# Reading an antibody interface on a cold-shock domain

The target is a CSD (cold-shock domain) protein, from a family known for binding single-stranded nucleic acids. Its site is a patch of aromatic side chains, mostly on strands, bordered by a short helix and loops bearing charged residues.

Target sequence: MPRGTVKWFNENKGFGFIQQEDGPDVFAHFSEISGEGFKTLAEGDEVEFDIVEGDKGPKATNVVKVG

The binder is an antibody Fv with a heavy chain (HC) and a light chain (LC).

Starting design: VH: QVQLVQSGAEVKKPGASVKVSCKAFGYTPTYYYMHWVRQAPGQGLEWVGWIDPDTGTTNYAQKFQGRVTMTRDTSISTAYMELSRLRSDDTAVYYCARDELLDEEVIIWGQGTMVTVSS VL: DIQMTQSPSSVSASVGDRVTIACRASESIGNDLNWYQQRPGKAPQLLIYAATNLPSGVPSRFSGSGSGTDFTLTINSLQPEDFATYYCQQLNVRGSTFGGGTKLEIK

Here is the predicted structure of the unmutated complex.
Amino acid sequence: MPRGTVKWFNENKGFGFIQQEDGPDVFAHFSEISGEGFKTLAEGDEVEFDIVEGDKGPKATNVVKVG
Amino acid sequence: QVQLVQSGAEVKKPGASVKVSCKAFGYTPTYYYMHWVRQAPGQGLEWVGWIDPDTGTTNYAQKFQGRVTMTRDTSISTAYMELSRLRSDDTAVYYCARDELLDEEVIIWGQGTMVTVSS
Amino acid sequence: DIQMTQSPSSVSASVGDRVTIACRASESIGNDLNWYQQRPGKAPQLLIYAATNLPSGVPSRFSGSGSGTDFTLTINSLQPEDFATYYCQQLNVRGSTFGGGTKLEIK
Repeated sequence: MPRGTVKWFNENKGFGFIQQEDGPDVFAHFSEISGEGFKTLAEGDEVEFDIVEGDKGPKATNVVKVG
Repeated sequence: QVQLVQSGAEVKKPGASVKVSCKAFGYTPTYYYMHWVRQAPGQGLEWVGWIDPDTGTTNYAQKFQGRVTMTRDTSISTAYMELSRLRSDDTAVYYCARDELLDEEVIIWGQGTMVTVSS
Repeated sequence: DIQMTQSPSSVSASVGDRVTIACRASESIGNDLNWYQQRPGKAPQLLIYAATNLPSGVPSRFSGSGSGTDFTLTINSLQPEDFATYYCQQLNVRGSTFGGGTKLEIK
């Protein structure tokens, strides 16, 4: 699974971007975060995810916080 | 400049289903959700739900859970809302609205589709 | 569900007046609030986004204020074309809710 670091995430709007080591930033929406309870991310979180090519660019699915 | 063109008016009997389409013209790729909003005659606006056209992920208002299905066909830039088990109080104008996530001032509305449910 | 309470339900005012419309959320929504204008027979149009921001092309006589639970739309120097119904809308990660609307009548 691709791995990255959350660049920023707007908790009220429920979306943000994940920075990859190599490649473009990946859009992430809270609806694609795996797990229970509050589905949110914070700047600096390490995540694993799948990539779907959206109309504008890559989008994350199956987002899981790691470490 | 994007325009949203919706399918024509529908007259249905109680218990039937209706499927409204919303086609985008002048499309520019962006991150967006397609919302559906309805308005009964003389009443206020009521949010029905949204679909992410890229992933197919949907989010419906609780009132419509189990009766509404939102889909899309990206090959023709068209979103759909289907409402089943229609009742007279589903009579309303149904709007699609494109909400660009990274540009909060860009919200584009379709012209509306009148759905009339009568015996 | 977040409930949006909008007041007044209608207001009658003259051209040139200042009109204030209130919207209250049942829980804090930060600044995730839009205002719409809907003229008779037309789709709604965005008037204010993120509680206070004016989109390009919206006249400067419109302004929004507030955050959290209490929000206000103000129209300074009411014009004849401002006859319409106004709605607030909250937008959050779990969905959206509109206020009940405020019908603005001229005269």

All structures and binding outcomes here are computed, and none has been tested by experiment. Numbering is sequential along each chain. Binder residues carry HC or LC, and unlabelled residues belong to the target. Each design is built on the current lead, initially the starting design, and compared with it.

## HC tyrosine 31 to phenylalanine, tyrosine 33 to glycine, threonine 55 to leucine and leucine 101 to aspartate

Problem: HC Tyr31 lies against Phe17, Phe27, Lys56 and Lys59, and HC Leu101 against Phe15 and Phe27. HC Tyr33 hydrogen-bonds to His29, and HC Thr55 to Glu32. Briefly, what do these substitutions do to binding?

Solution: They impair predicted binding. No reliable pose emerges, and the blame cannot be divided among them.

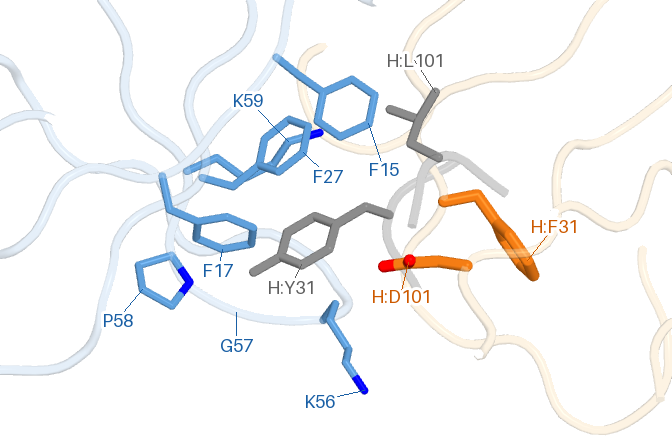
HC tyrosine 31 to phenylalanine and leucine 101 to aspartate, overlaid on the lead's pose near Phe15, Phe17 and Phe27, with old side chains gray, new ones orange and target residues blue. Dashes in these pictures mark polar contacts in a single prediction; the text follows the consensus of the predictions, so the two can differ.

## HC tyrosine 31 to lysine

Problem: The HC Tyr31 ring contacts Phe17, Phe27, Lys56 and Lys59. How does lysine alter recognition?

Solution: Predicted recognition worsens. The pose is uncertain, but a positive charge probably sits poorly beside two target lysines.

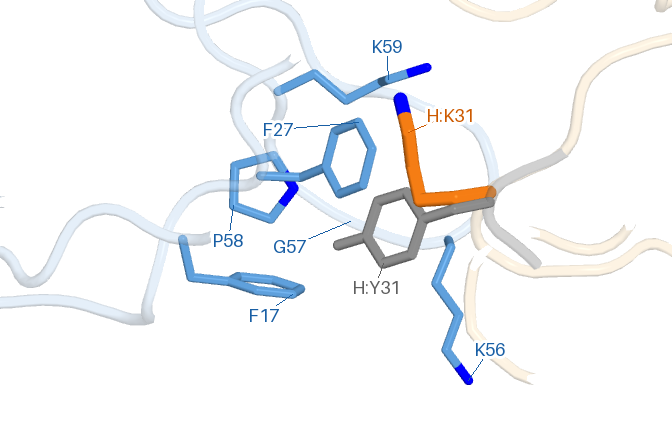
HC tyrosine 31 to lysine, overlaid near Phe17, Phe27, Lys56 and Lys59.

## HC proline 29 to leucine

Problem: HC Pro29 rests against Asp55. Does leucine tighten or loosen the modelled complex?

Solution: It loosens the modelled complex, leaving no dependable pose. Proline's rigid backbone may help shape this binding loop.

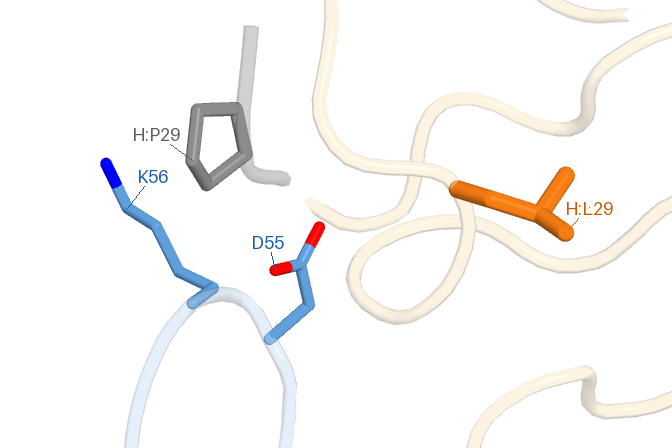
HC proline 29 to leucine, overlaid near Asp55 and Lys56.

## HC leucine 101 to tryptophan and glutamate 104 to serine; LC aspartate 32 to leucine and asparagine 92 to proline

Problem: HC Leu101 contacts Phe15 and Phe27, HC Glu104 and LC Asp32 form salt bridges with Lys13, and LC Asn92 grazes Asn12. Do these substitutions disrupt association?

Solution: Yes, predicted association is disrupted, and the pose is unresolved. Removing two charge partners of Lys13 is one possible cause.

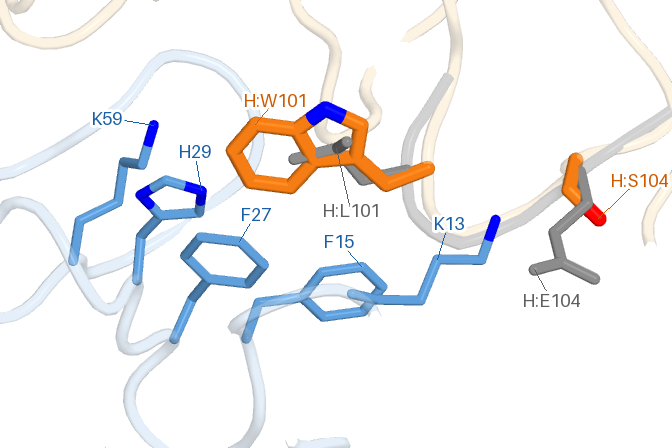
HC leucine 101 to tryptophan and glutamate 104 to serine, overlaid near Lys13, Phe15 and Phe27.

## HC leucine 101 to glutamate

Problem: HC Leu101 sits against Phe15 and Phe27. Is glutamate an upgrade?

Solution: No, it is a predicted downgrade, without a trustworthy pose. Burying a carboxylate against nonpolar rings is probably costly.

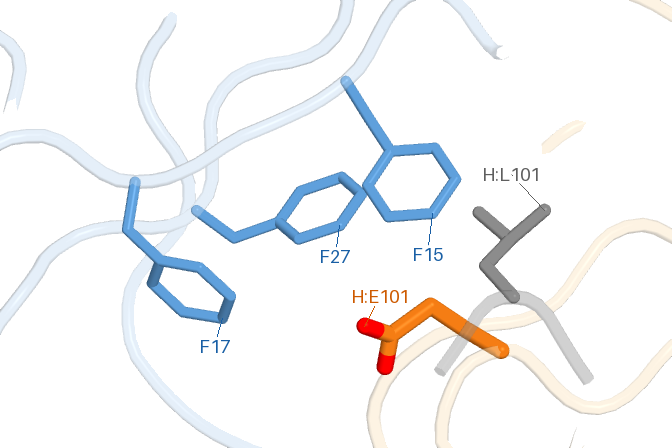
HC leucine 101 to glutamate, overlaid near Phe15, Phe17 and Phe27.

## HC threonine 57 to valine

Problem: HC Thr57 hydrogen-bonds to Glu32, and valine replaces its hydroxyl with a methyl. In short, what happens to binding?

Solution: Predicted binding improves greatly, and this becomes the current lead. HC Val57 only brushes Phe30 and Ser31, but the pose shifts. HC Trp50 moves from His29 to Phe30, and HC Asp52 trades its Lys59 salt bridge for a hydrogen bond to His29. HC Tyr33 gains a hydrogen bond to the Lys13 backbone, while HC Tyr31 leaves Phe17. Releasing the Glu32 tether may allow a better overall fit.

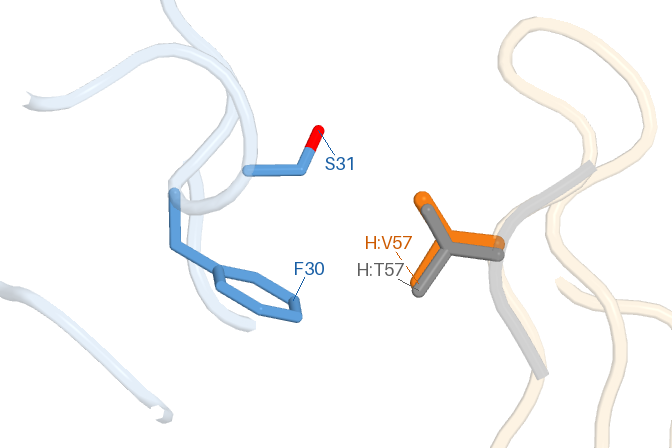
HC threonine 57 to valine near Phe30 and Ser31, with the old binder overlaid on the new pose.

## HC tryptophan 50 to serine, aspartate 52 to arginine, aspartate 99 to tyrosine and leucine 101 to arginine

Problem: HC Trp50 contacts Phe30, HC Asp52 bonds to His29, HC Asp99 forms a salt bridge with Lys13, and HC Leu101 meets Lys13 and Phe15. How does recognition change?

Solution: Predicted recognition worsens sharply, with no reliable pose. Lost packing and added positive charge near target lysines could both contribute.

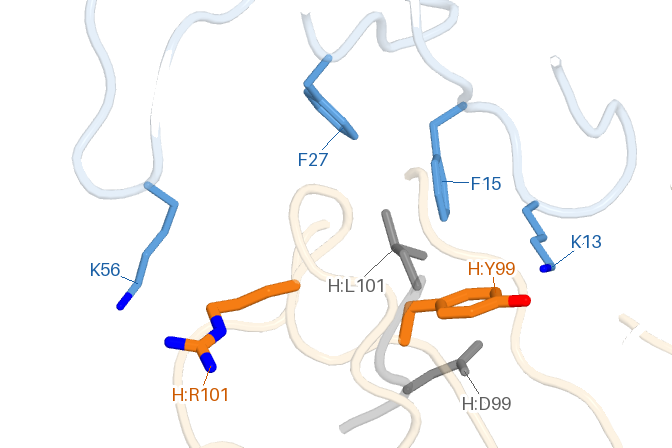
HC aspartate 99 to tyrosine and leucine 101 to arginine near Lys13, Phe15 and Phe27.

## HC aspartate 52 to valine

Problem: HC Asp52 hydrogen-bonds to His29. In the model, does valine tighten or loosen the complex?

Solution: The modelled complex loosens. HC Val52 and HC Tyr31 now press against His29, HC Trp50 reaches Phe38, and HC Val57 meets Ser31. However, Lys56 loses its HC Tyr31 contact and HC Asp54 salt bridge. The extra packing apparently cannot repay the combined losses.

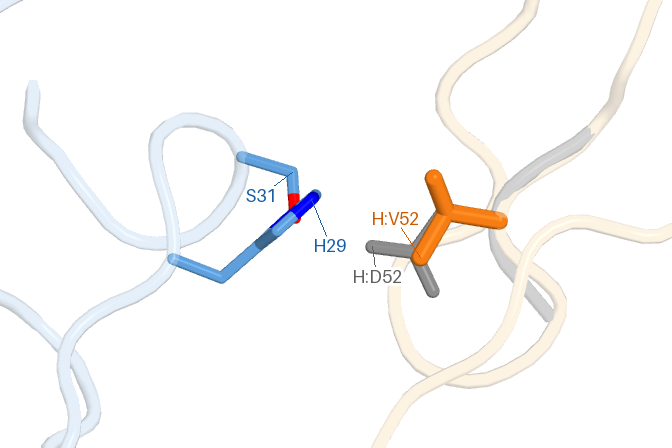
HC aspartate 52 to valine near His29 and Ser31, with the old binder overlaid on the new pose.

## HC tyrosine 27 to asparagine and leucine 101 to serine; LC asparagine 92 to arginine and arginine 94 to asparagine

Problem: HC Tyr27 grazes Asp55, HC Leu101 contacts Lys13 and Phe15, LC Asn92 meets Asn12, and LC Arg94 lies against Phe38. Is association disrupted?

Solution: Yes, predicted association suffers severely, and the pose is unclear. Shorter polar side chains may leave Phe15 and Phe38 uncovered, though no substitution is isolated.

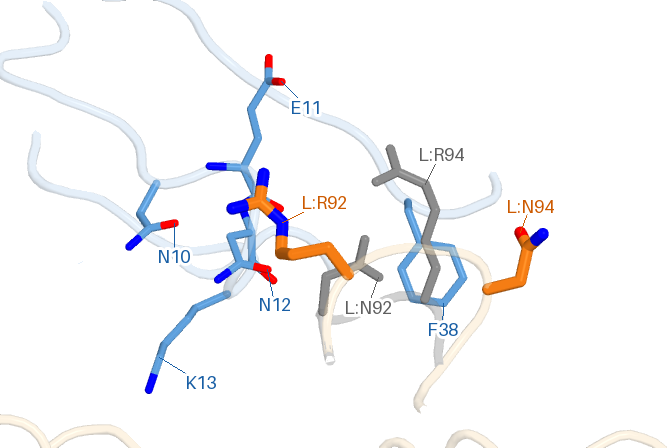
LC asparagine 92 to arginine and arginine 94 to asparagine, overlaid near Asn12 and Phe38.

## HC tyrosine 27 to phenylalanine, threonine 30 to valine and aspartate 99 to glutamate; LC arginine 94 to leucine

Problem: HC Tyr27 skims Asp55, HC Thr30 skims Lys56, HC Asp99 pairs with Lys13, and LC Arg94 contacts Phe38. Is this set an upgrade?

Solution: Yes, it is a predicted upgrade, and all four enter the current lead. HC Phe27 makes no steady contact, HC Val30 still skims Lys56, HC Glu99 keeps the salt bridge, and LC Leu94 contacts Phe38. LC Asn92 gains a hydrogen bond to Asn12, which may help, but no single substitution can be credited.

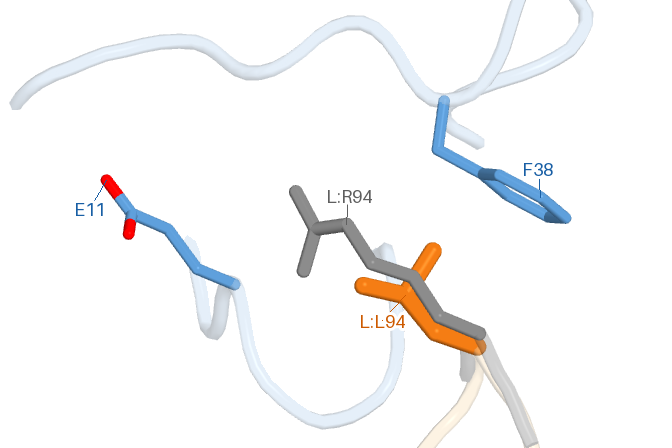
LC arginine 94 to leucine near Glu11 and Phe38.

## LC leucine 94 to arginine

Problem: LC Leu94 rests on Phe38. Briefly, what does restoring arginine do to binding?

Solution: It improves predicted binding and is carried forward. Arginine keeps the packing and hydrogen-bonds to the Phe38 backbone. A long, positive side chain seems to suit this spot, suggesting that the previous gain came from the HC substitutions.

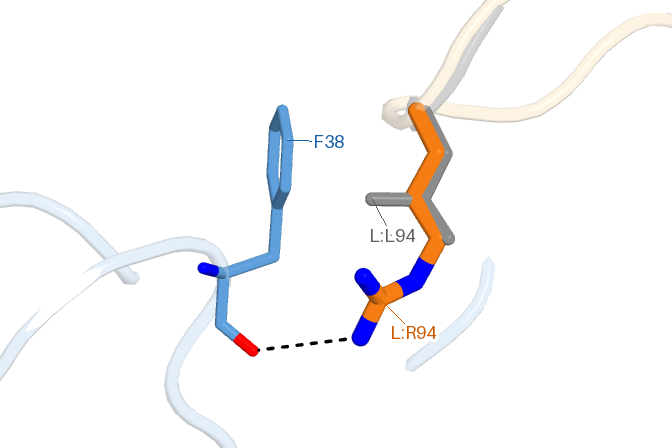
LC leucine 94 to arginine beside Phe38.

## HC glutamate 104 to threonine

Problem: HC Glu104 now leans against Lys13. How does threonine alter recognition?

Solution: Predicted recognition is essentially unchanged, so the current lead stays. Threonine hardly reaches Lys13, but the backbones of HC Glu100 and HC Leu101 gain hydrogen bonds to it, perhaps compensating.

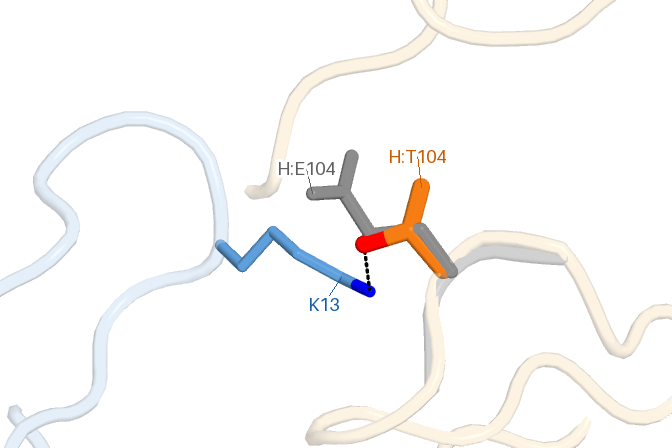
HC glutamate 104 to threonine beside Lys13.

## HC threonine 55 to glycine

Problem: HC Thr55 lightly touches Ser31, Glu32 and Lys59. Does glycine tighten or loosen the complex?

Solution: Neither; modelled binding is about the same, and threonine stays. Glycine makes no steady contact, HC Val57 settles against Ser31, and HC Asp52 loses its His29 hydrogen bond. That bond alone therefore seems dispensable.

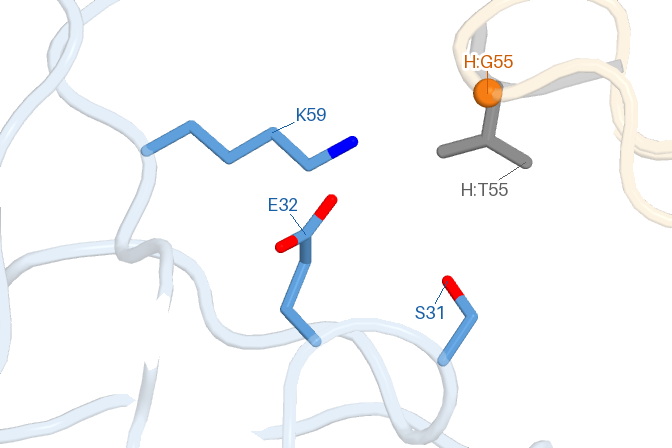
HC threonine 55 to glycine near Ser31, Glu32 and Lys59.

## HC leucine 102 to isoleucine

Problem: HC Leu102 lies against Phe15 and Phe17. Does its isomer disrupt association?

Solution: No, predicted association is about the same, and leucine stays. Isoleucine contacts both rings, suggesting that either shape fits.

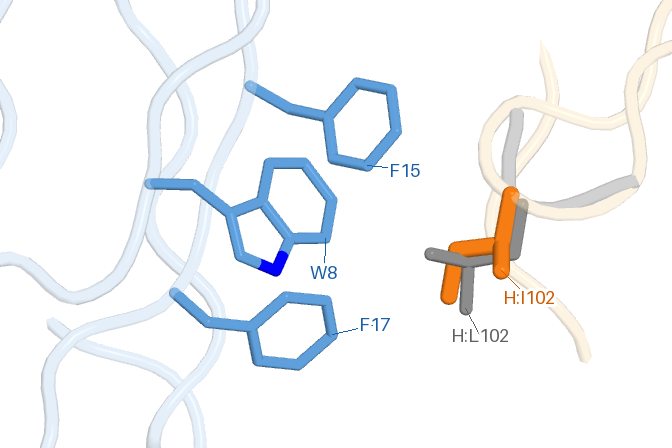
HC leucine 102 to isoleucine near Trp8, Phe15 and Phe17.

## LC arginine 94 to lysine

Problem: LC Arg94 contacts Phe38 and hydrogen-bonds to its backbone. Is lysine an upgrade?

Solution: No, it is a predicted sideways move, and arginine stays. Lysine keeps the packing without the hydrogen bond, so length and charge may matter more than that bond.

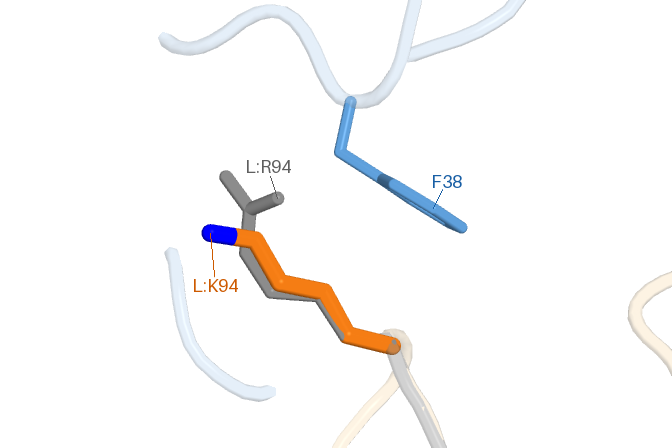
LC arginine 94 to lysine beside Phe38.

## HC proline 29 to glutamate, tyrosine 31 to histidine, tryptophan 50 to arginine and leucine 101 to isoleucine

Problem: HC Pro29 contacts Asp55, HC Tyr31 meets Phe27 and Lys56, HC Trp50 meets Phe30, and HC Leu101 meets Phe15. In brief, how does binding fare?

Solution: Predicted binding is greatly impaired, with no dependable pose. Three packing residues become charged or more polar, plausibly spoiling the fit together.

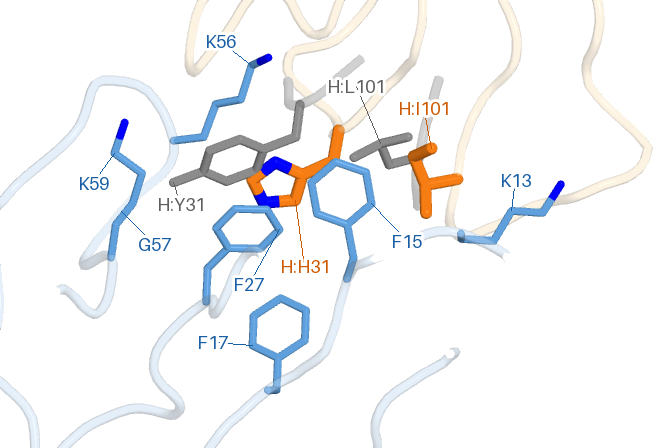
HC tyrosine 31 to histidine and leucine 101 to isoleucine near Phe15, Phe27 and Lys56.

## HC leucine 101 to isoleucine

Problem: HC Leu101 rests on Phe15. How does isoleucine alone alter recognition?

Solution: Predicted recognition worsens. Isoleucine still contacts Phe15, HC Glu104 gains a Lys13 salt bridge, and HC Asp52 loses its His29 bond. These contacts do not clearly explain the decline.

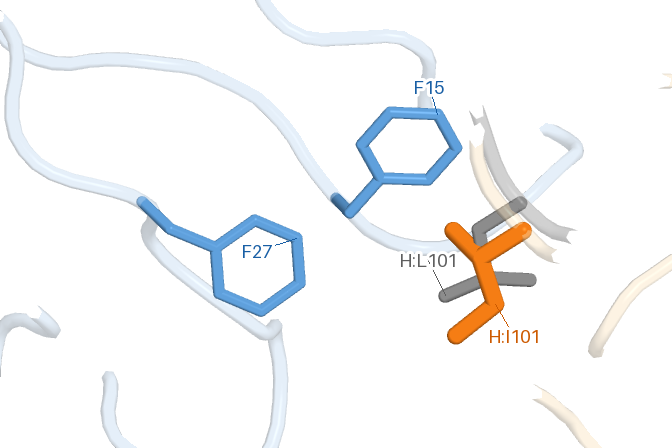
HC leucine 101 to isoleucine near Phe15 and Phe27.

## What the target wants from a binder

The best design is the one made by restoring LC Arg94, and it is predicted to bind far better than the start. It carries four HC substitutions: tyrosine 27 to phenylalanine, threonine 30 to valine, threonine 57 to valine and aspartate 99 to glutamate.

Final design: VH: QVQLVQSGAEVKKPGASVKVSCKAFGFTPVYYYMHWVRQAPGQGLEWVGWIDPDTGVTNYAQKFQGRVTMTRDTSISTAYMELSRLRSDDTAVYYCAREELLDEEVIIWGQGTMVTVSS VL: DIQMTQSPSSVSASVGDRVTIACRASESIGNDLNWYQQRPGKAPQLLIYAATNLPSGVPSRFSGSGSGTDFTLTINSLQPEDFATYYCQQLNVRGSTFGGGTKLEIK

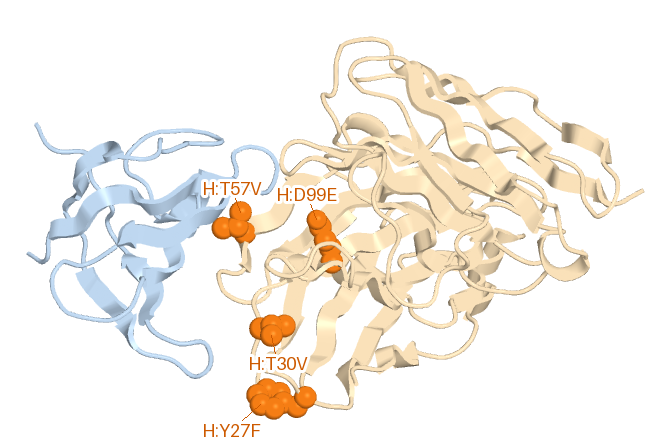
The final complex, with the target pale blue, the binder pale orange and side chains differing from the start as orange spheres.

The predictions favor aromatic and aliphatic cover for the target's rings: HC Tyr31 on Phe27, HC Trp50 on Phe30, HC Leu101 on Phe15, leucine or isoleucine at HC 102 on Phe15 and Phe17, and LC Val93 on Phe30 and Phe38. At HC 57 they strongly prefer valine to threonine, apparently for the pose it allows.

Around that core, they favor acids facing lysines, with HC Glu99 at Lys13 and HC Asp54 at Lys56 and Lys59. Hydrogen bonds link HC Tyr33 and HC Asp52 to His29, and LC Asp32 and LC Asn92 to Asn12. Arginine or lysine suits LC 94, while HC 55 and HC 104 tolerate the smaller residues tried.

The predictions argue against lysine at HC 31, leucine at HC 29, valine at HC 52 and charge at HC 101, where even isoleucine falls short of leucine.